# Fitting a minibinder to a YlxR domain protein

How does a binder hold a surface that offers mostly small methyl groups and backbone? This site on a bacterial YlxR domain-containing protein sets an alanine-rich helical face beside strands, with charged residues nearby. The structures and binding effects described here are computed, and experiments could show otherwise.

Target sequence: MLYTADMSKKKASPTERRDALLAEMASLRGLLNGSLVQRYSTCSRKNCACHTGERHGPRLYLAATGAGGQRQTYVPAACAARAAEGVAQGRRLRAIVREVTALNLRLLREAAEEAGRG

Starting minibinder, 83 residues: GDDDDDNIAFALEKFGKALTEAVEQGKITKKEKEKLETYVAEGVMKKGGKVSREEAEEAAKKIRKNAKNADEAYAILDKFFNS

Predicted starting complex, target first:
Amino acid sequence: MLYTADMSKKKASPTERRDALLAEMASLRGLLNGSLVQRYSTCSRKNCACHTGERHGPRLYLAATGAGGQRQTYVPAACAARAAEGVAQGRRLRAIVREVTALNLRLLREAAEEAGRG
Amino acid sequence: GDDDDDNIAFALEKFGKALTEAVEQGKITKKEKEKLETYVAEGVMKKGGKVSREEAEEAAKKIRKNAKNADEAYAILDKFFNS
């Protein structure tokens, strides 16, 4: 035989991988395109330790860019976990966009090589 | 962003997912999850950048696997926050 391929594993084709990534994108129902940023504060009490080193616990903000530019939105404690899950989904979305772009560029280069041969 | 911000976001995400699974498994109610999410947020923010991703992930795993009710989830979180 001319070739003994490793038949124990099969890799998805570029088009199959692309289709799976696009399907995964639909599962990101709570995505938030941004990041969480913490801000520390001090209180108005003059003798509180926060003025000399132990600032009050931070407040959480969502830093996101939308149609109106960059914004910071206060995230209440009750919403913090949901916001974090949304930001993780947004990060996954950006990763999917990058990978789909790479796959489409590969397919485009392969098509250009075929046209050049032919 | 900031490494500290990233650690906080990571921990919040892991705990949030663990609590969602606990609701899906019937171990805690949706109202209990809301209270636990507030507790998680306050404790994680208090630890700040000293949050260990590895310890947060392990604590979240304990919540998914071992917590039978909200009280046990609080106990696991307390251990993580006081470590």

Each mutant is made from the parent, the best design so far. Mutated residues belong to the binder, and the partners they touch belong to the target.

## 1. Leu12→Met

Q: Leu12, in the binder's first helix, rests against target Ala80 and Ala84. What does Leu12→Met do to affinity?

A: It lowers predicted affinity sharply, leaving no reliable binding arrangement. A longer, more flexible side chain may fit these small alanines less snugly than leucine.

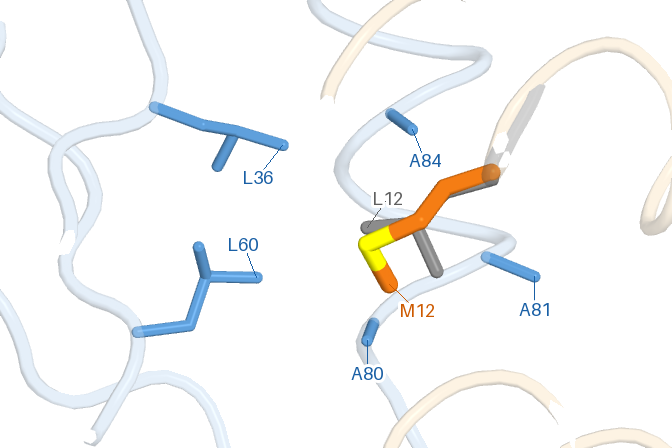
Leu12→Met overlaid on the parent's pose, with the old side chain gray, the new one orange, and target residues including Ala80 and Ala84 blue. In every panel, a dashed line is a polar contact in that particular model; only those that persist from model to model count as bonds in the text.

## 2. Asp5→Asn

Q: Asp5, early in the first helix, touches target Val37 and hydrogen-bonds to Gln38's backbone and side chain. Would Asp5→Asn make a stronger or weaker binder?

A: Much weaker, by prediction, with uncertain placement. Asparagine keeps the size but drops the charge, suggesting that this parent depends on the carboxylate's hydrogen bonding.

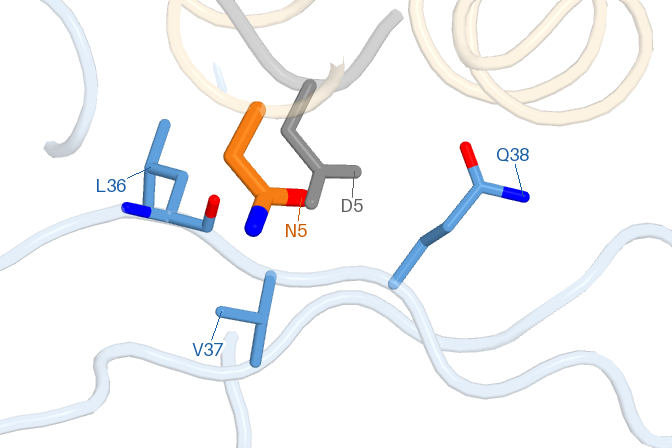
Asp5→Asn beside target Leu36, Val37 and Gln38.

## 3. Ala9→Ser and Leu12→Val

Q: In the first helix, Ala9 meets target Leu36, and Leu12 meets Ala80 and Ala84. Could Ala9→Ser with Leu12→Val cost some grip?

A: Yes, the modelled grip loosens greatly, and no convincing complex forms. Serine brings polarity to a greasy contact and valine shortens the reach; either could be responsible.

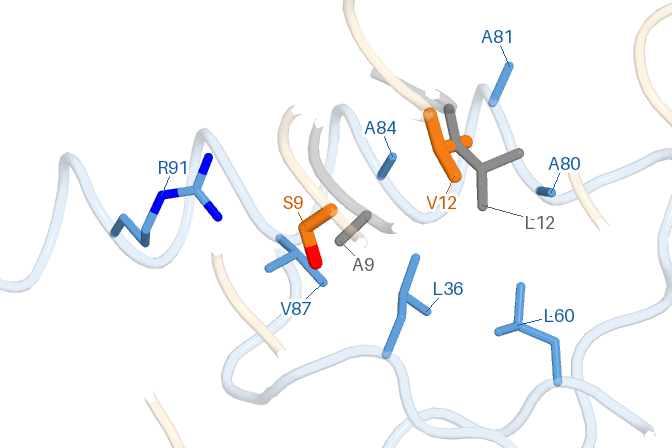
Ala9→Ser and Leu12→Val near target Leu36, Ala80 and Ala84.

## 4. Glu13→Lys and Met45→Leu

Q: Glu13 lies against target Ala84, Glu85 and Ala88, while second-helix Met45 covers Pro58, Arg59 and Leu60. Is Glu13→Lys with Met45→Leu a gain, loss or wash?

A: A predicted loss, and the binder sits differently. Lys13 touches target Pro58 and forms a salt bridge with Glu54, while Leu45 meets Leu36, Leu60, Val75, Ala80, Ala83 and Ala84. These contacts apparently fail to repay losing the original arrangement.

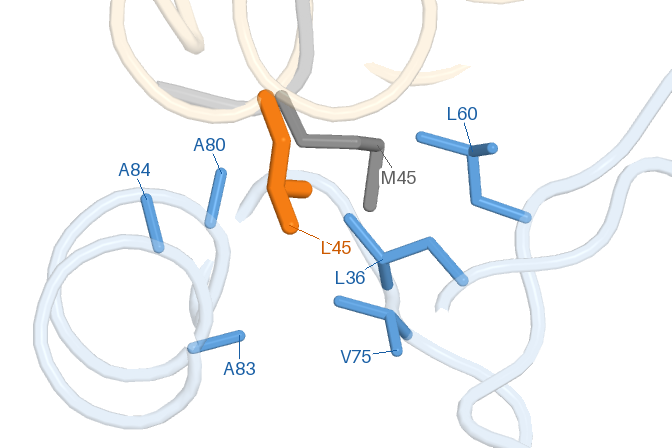
Met45→Leu near target Leu36, Leu60 and Val75, with the parent overlaid on the new pose.

## 5. Asp5→Leu

Q: How does Asp5→Leu, replacing the aspartate that hydrogen-bonds to target Gln38, affect recognition?

A: Predicted recognition suffers badly, with no dependable docking. Leucine's side chain cannot form hydrogen bonds, which probably matters beside this strand.

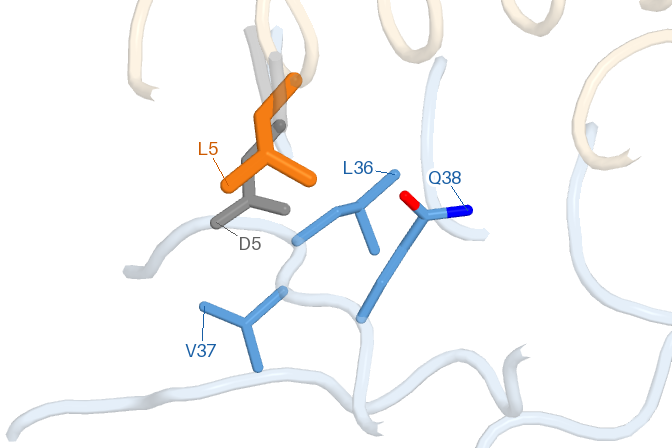
Asp5→Leu beside target Val37 and Gln38.

## 6. Asp4→Glu, Asp5→Asn, Ala9→Gly and Met45→Phe

Q: Asp4 grazes target Gln38, Asp5 bonds to it, Ala9 touches Leu36, and Met45 covers Pro58 through Leu60. What affinity change is expected from Asp4→Glu, Asp5→Asn, Ala9→Gly and Met45→Phe?

A: A large predicted decrease, leaving the interface unresolved. Asp5→Asn already harms this parent alone, and glycine may also destabilize the helix.

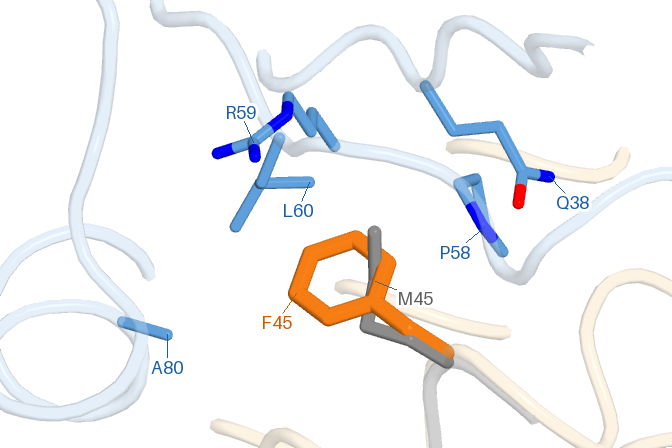
Met45→Phe overlaid on the parent's pose near target Pro58, Arg59 and Leu60.

## 7. Asp6→Glu and Glu37→Gln

Q: First-helix Asp6 brushes target Arg91, and second-helix Glu37 leans on Ala81. What do Asp6→Glu and Glu37→Gln do to affinity?

A: They lower computed affinity steeply, and the binder finds no clear seat. The parent's contacts do not explain so large an effect from such conservative mutations.

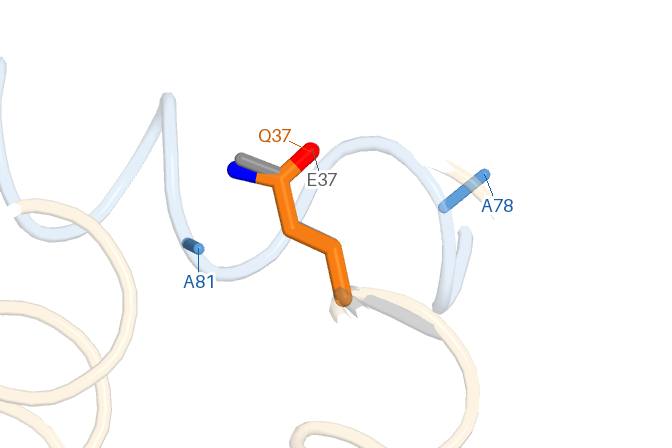
Glu37→Gln overlaid on the parent's pose near target Ala78 and Ala81.

## 8. Asp5→Ile and Met45→Trp

Q: Asp5 bonds to target Gln38, and Met45 lies across Pro58 through Leu60. Would Asp5→Ile with Met45→Trp bind more strongly or weakly?

A: Far more weakly in the prediction, without a trustworthy orientation. Isoleucine gives up side-chain hydrogen bonding, and tryptophan may crowd methionine's space.

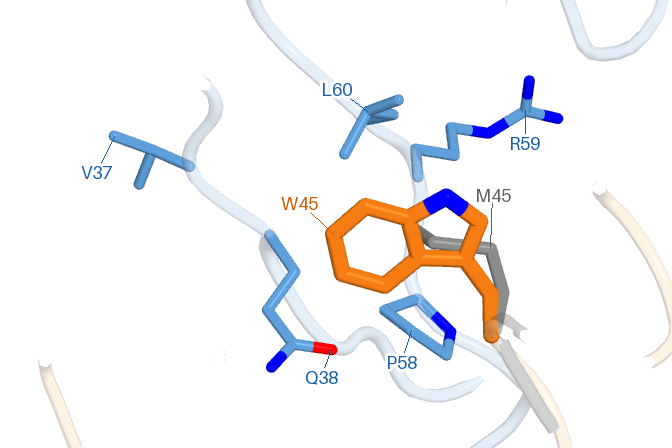
Met45→Trp overlaid on the parent's pose near target Gln38, Pro58 and Leu60.

## 9. Lys17→Arg

Q: First-helix Lys17 touches target Glu85 and shares a backbone-mediated hydrogen bond with it. Could Lys17→Arg cost some grip?

A: No, the predicted grip tightens, and this mutant becomes the parent. Arg17 keeps the same contacts, so they do not explain the gain, though its broader charged group may suit glutamate better.

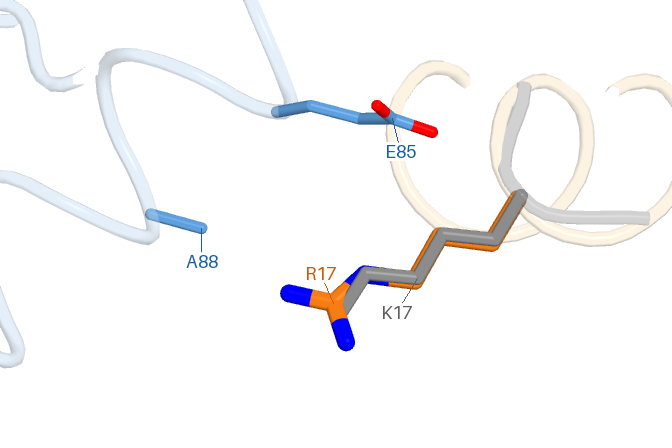
Lys17→Arg beside target Glu85 and Ala88.

## 10. Leu12→Val and Ala41→Leu

Q: Leu12 now touches target Ala80, and second-helix Ala41 meets Ala77. Is Leu12→Val with Ala41→Leu a gain, loss or wash?

A: A heavy predicted loss, with no settled placement. Shrinking one contact while enlarging another may keep the two helices from lying against the target together.

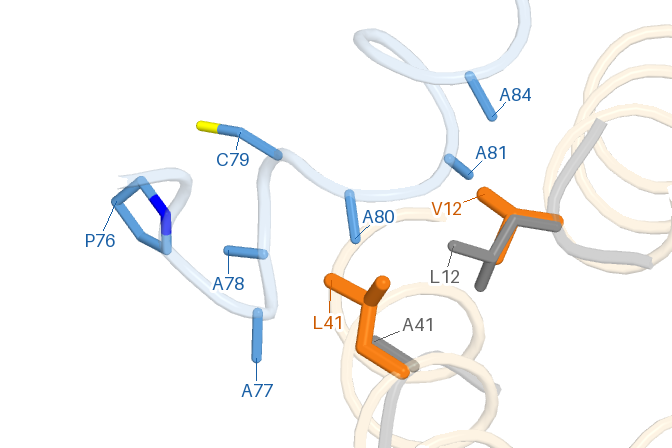
Leu12→Val and Ala41→Leu overlaid on the parent's pose near target Ala77 and Ala80.

## 11. Gly16→His and Arg17→Val

Q: First-helix Gly16 skims target Ala81 and Glu85, while Arg17 engages Glu85. How do Gly16→His and Arg17→Val affect recognition?

A: Modelled recognition suffers severely, and the geometry becomes uncertain. Histidine may be too bulky here, while valine removes the positive charge facing Glu85.

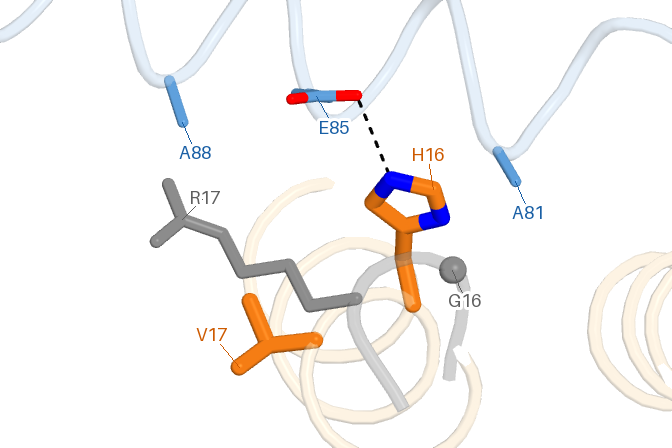
Gly16→His and Arg17→Val near target Ala81, Glu85 and Ala88.

## 12. Asp5→Asn, Ile8→Phe, Ala9→Ile and Glu13→Val

Q: Along the first helix, Asp5 contacts target Val37 and Gln38's backbone, Ile8 touches Gln38, Ala9 meets Leu36, and Glu13 spans Ala84, Glu85 and Ala88. What affinity change is expected from Asp5→Asn, Ile8→Phe, Ala9→Ile and Glu13→Val?

A: A predicted increase, and all four pass into the new parent. Asn5 hydrogen-bonds to target Ser35 and Leu36's backbone. Phe8 reaches Leu36, Gln38 and Leu60, Ile9 bridges Leu36 and Ala84, and Val13 touches Ala84. Binder Arg17 trades its earlier Glu85 contacts for a salt bridge, while Leu12 leaves Ala80.

Fuller hydrophobic packing and removal of an acid near target Glu85 plausibly help, but no mutation can be credited individually. Asp5→Asn, harmful alone earlier, seems either to depend on its neighbours or to be offset by them.

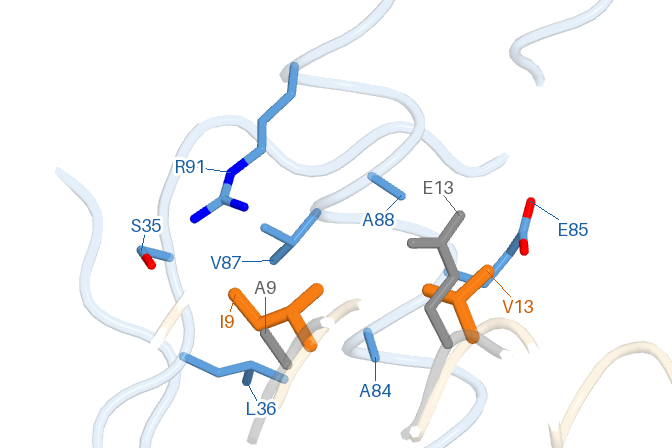
Ala9→Ile and Glu13→Val near target Leu36, Ala84 and Glu85.

## 13. Leu12→Lys, Arg17→Gln, Ala41→Asn and Gly48→Thr

Q: Leu12 now meets target Ala84, Arg17 pairs with Glu85, Ala41 touches Ala77, and loop residue Gly48 grazes Gln38. What do Leu12→Lys, Arg17→Gln, Ala41→Asn and Gly48→Thr do to affinity?

A: They lower predicted affinity drastically, yielding no credible complex. Likely costs include polar groups facing alanines and the loss of arginine's charge.

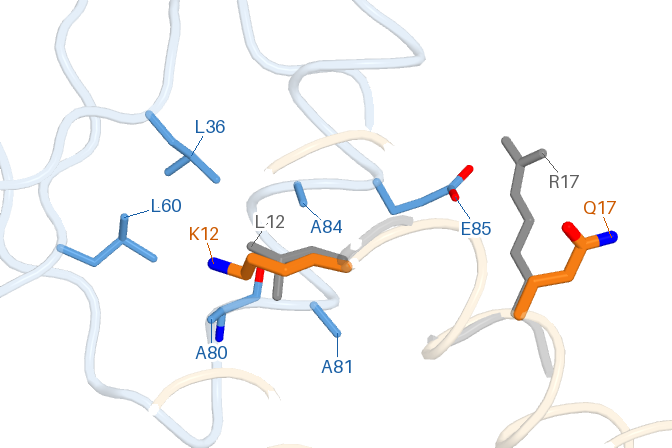
Leu12→Lys and Arg17→Gln overlaid on the parent's pose near target Ala84 and Glu85.

## 14. Asp6→Trp, Val13→Trp, Arg17→Tyr and Met45→Val

Q: Asp6 and Arg17 form salt bridges with target Arg91 and Glu85, respectively. Val13 touches Ala84, and Met45 meets Gln38, Pro58 and Leu60. Would Asp6→Trp, Val13→Trp, Arg17→Tyr and Met45→Val make a stronger or weaker binder?

A: Much weaker, as modelled, with its position undetermined. Neither salt bridge can survive, and the large rings may crowd the target helix.

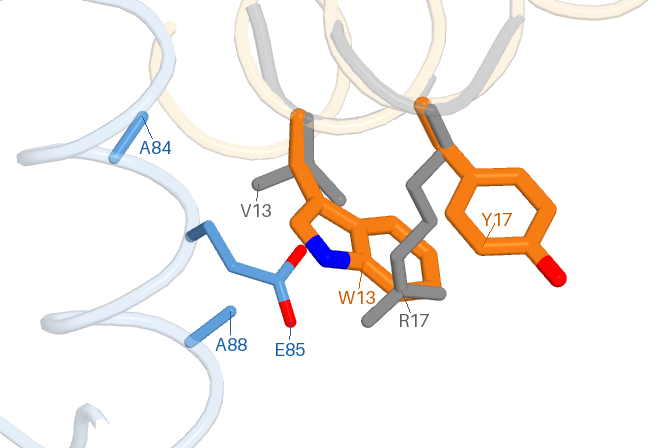
Val13→Trp and Arg17→Tyr overlaid on the parent's pose near target Ala84, Glu85 and Ala88.

## 15. Phe8→Trp and Arg17→Lys

Q: Phe8 nestles against target Leu36, Gln38 and Leu60, and Arg17 pairs with Glu85. Could Phe8→Trp with Arg17→Lys cost some grip?

A: Yes, the predicted grip loosens greatly. Trp8 keeps the same partners, but Lys17 makes no lasting contact and binder Asn5 loses its bond to Ser35. This fits the earlier preference for arginine, although tryptophan's bulk may contribute.

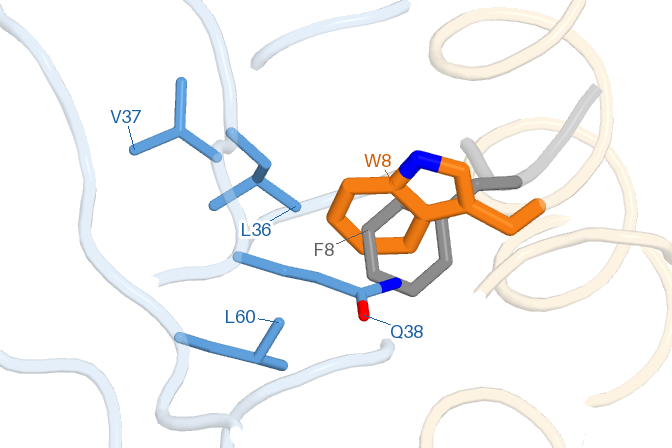
Phe8→Trp beside target Leu36, Gln38 and Leu60.

## 16. Asp6→Glu and Gly16→Ser

Q: Asp6 pairs with target Arg91, and Gly16 just reaches Ala81. Is Asp6→Glu with Gly16→Ser a gain, loss or wash?

A: A predicted gain, and both are kept. Glu6 preserves the salt bridge, and Ser16 still only brushes Ala81. Binder Asn5 exchanges its Ser35 bond for one to Gln38's backbone and settles against Leu36 and Val37, while Phe8 leaves Gln38 and Ile9 leaves Ala84.

A small shift along the strand may underlie the gain. Asp6→Glu also appears in losing mutant 7, so its own contribution remains unclear.

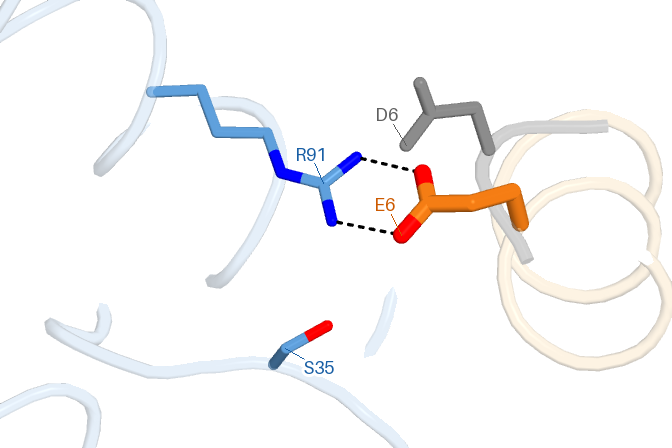
Asp6→Glu near target Ser35 and Arg91.

## What this target wants

Mutant 16 is the best overall, predicted to bind far better than the start. It carries Asp5→Asn, Asp6→Glu, Ile8→Phe, Ala9→Ile, Glu13→Val, Gly16→Ser and Lys17→Arg.

Final sequence: GDDDNENFIFALVKFSRALTEAVEQGKITKKEKEKLETYVAEGVMKKGGKVSREEAEEAAKKIRKNAKNADEAYAILDKFFNS

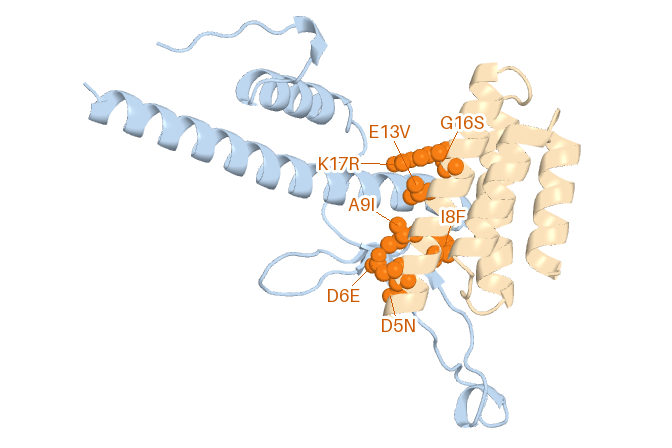
The final complex, with the target pale blue, the binder pale orange, and side chains that differ from the start as orange spheres.

The predictions favor a hydrophobic face on the binder's first helix: Phe8 against target Leu60, Ile9 against Leu36, Leu12 against Ala81 and Val13 against Ala84. The second helix supplies small Ala41 against Ala77 and flexible Met45 across Gln38, Pro58 and Leu60.

Around that face, they favor a hydrogen-bonding side chain at binder position 5 beside the target strand, an acid at 6 for target Arg91, and arginine at 17 for target Glu85. Only the arginine is shown to bring a predicted gain by itself.

They disfavor methionine at binder position 12 and a greasy residue at 5. With less certainty, since the mutations come in groups, they also argue against shortening or charging Leu12, adding much bulk at 16 or 41, and replacing Met45.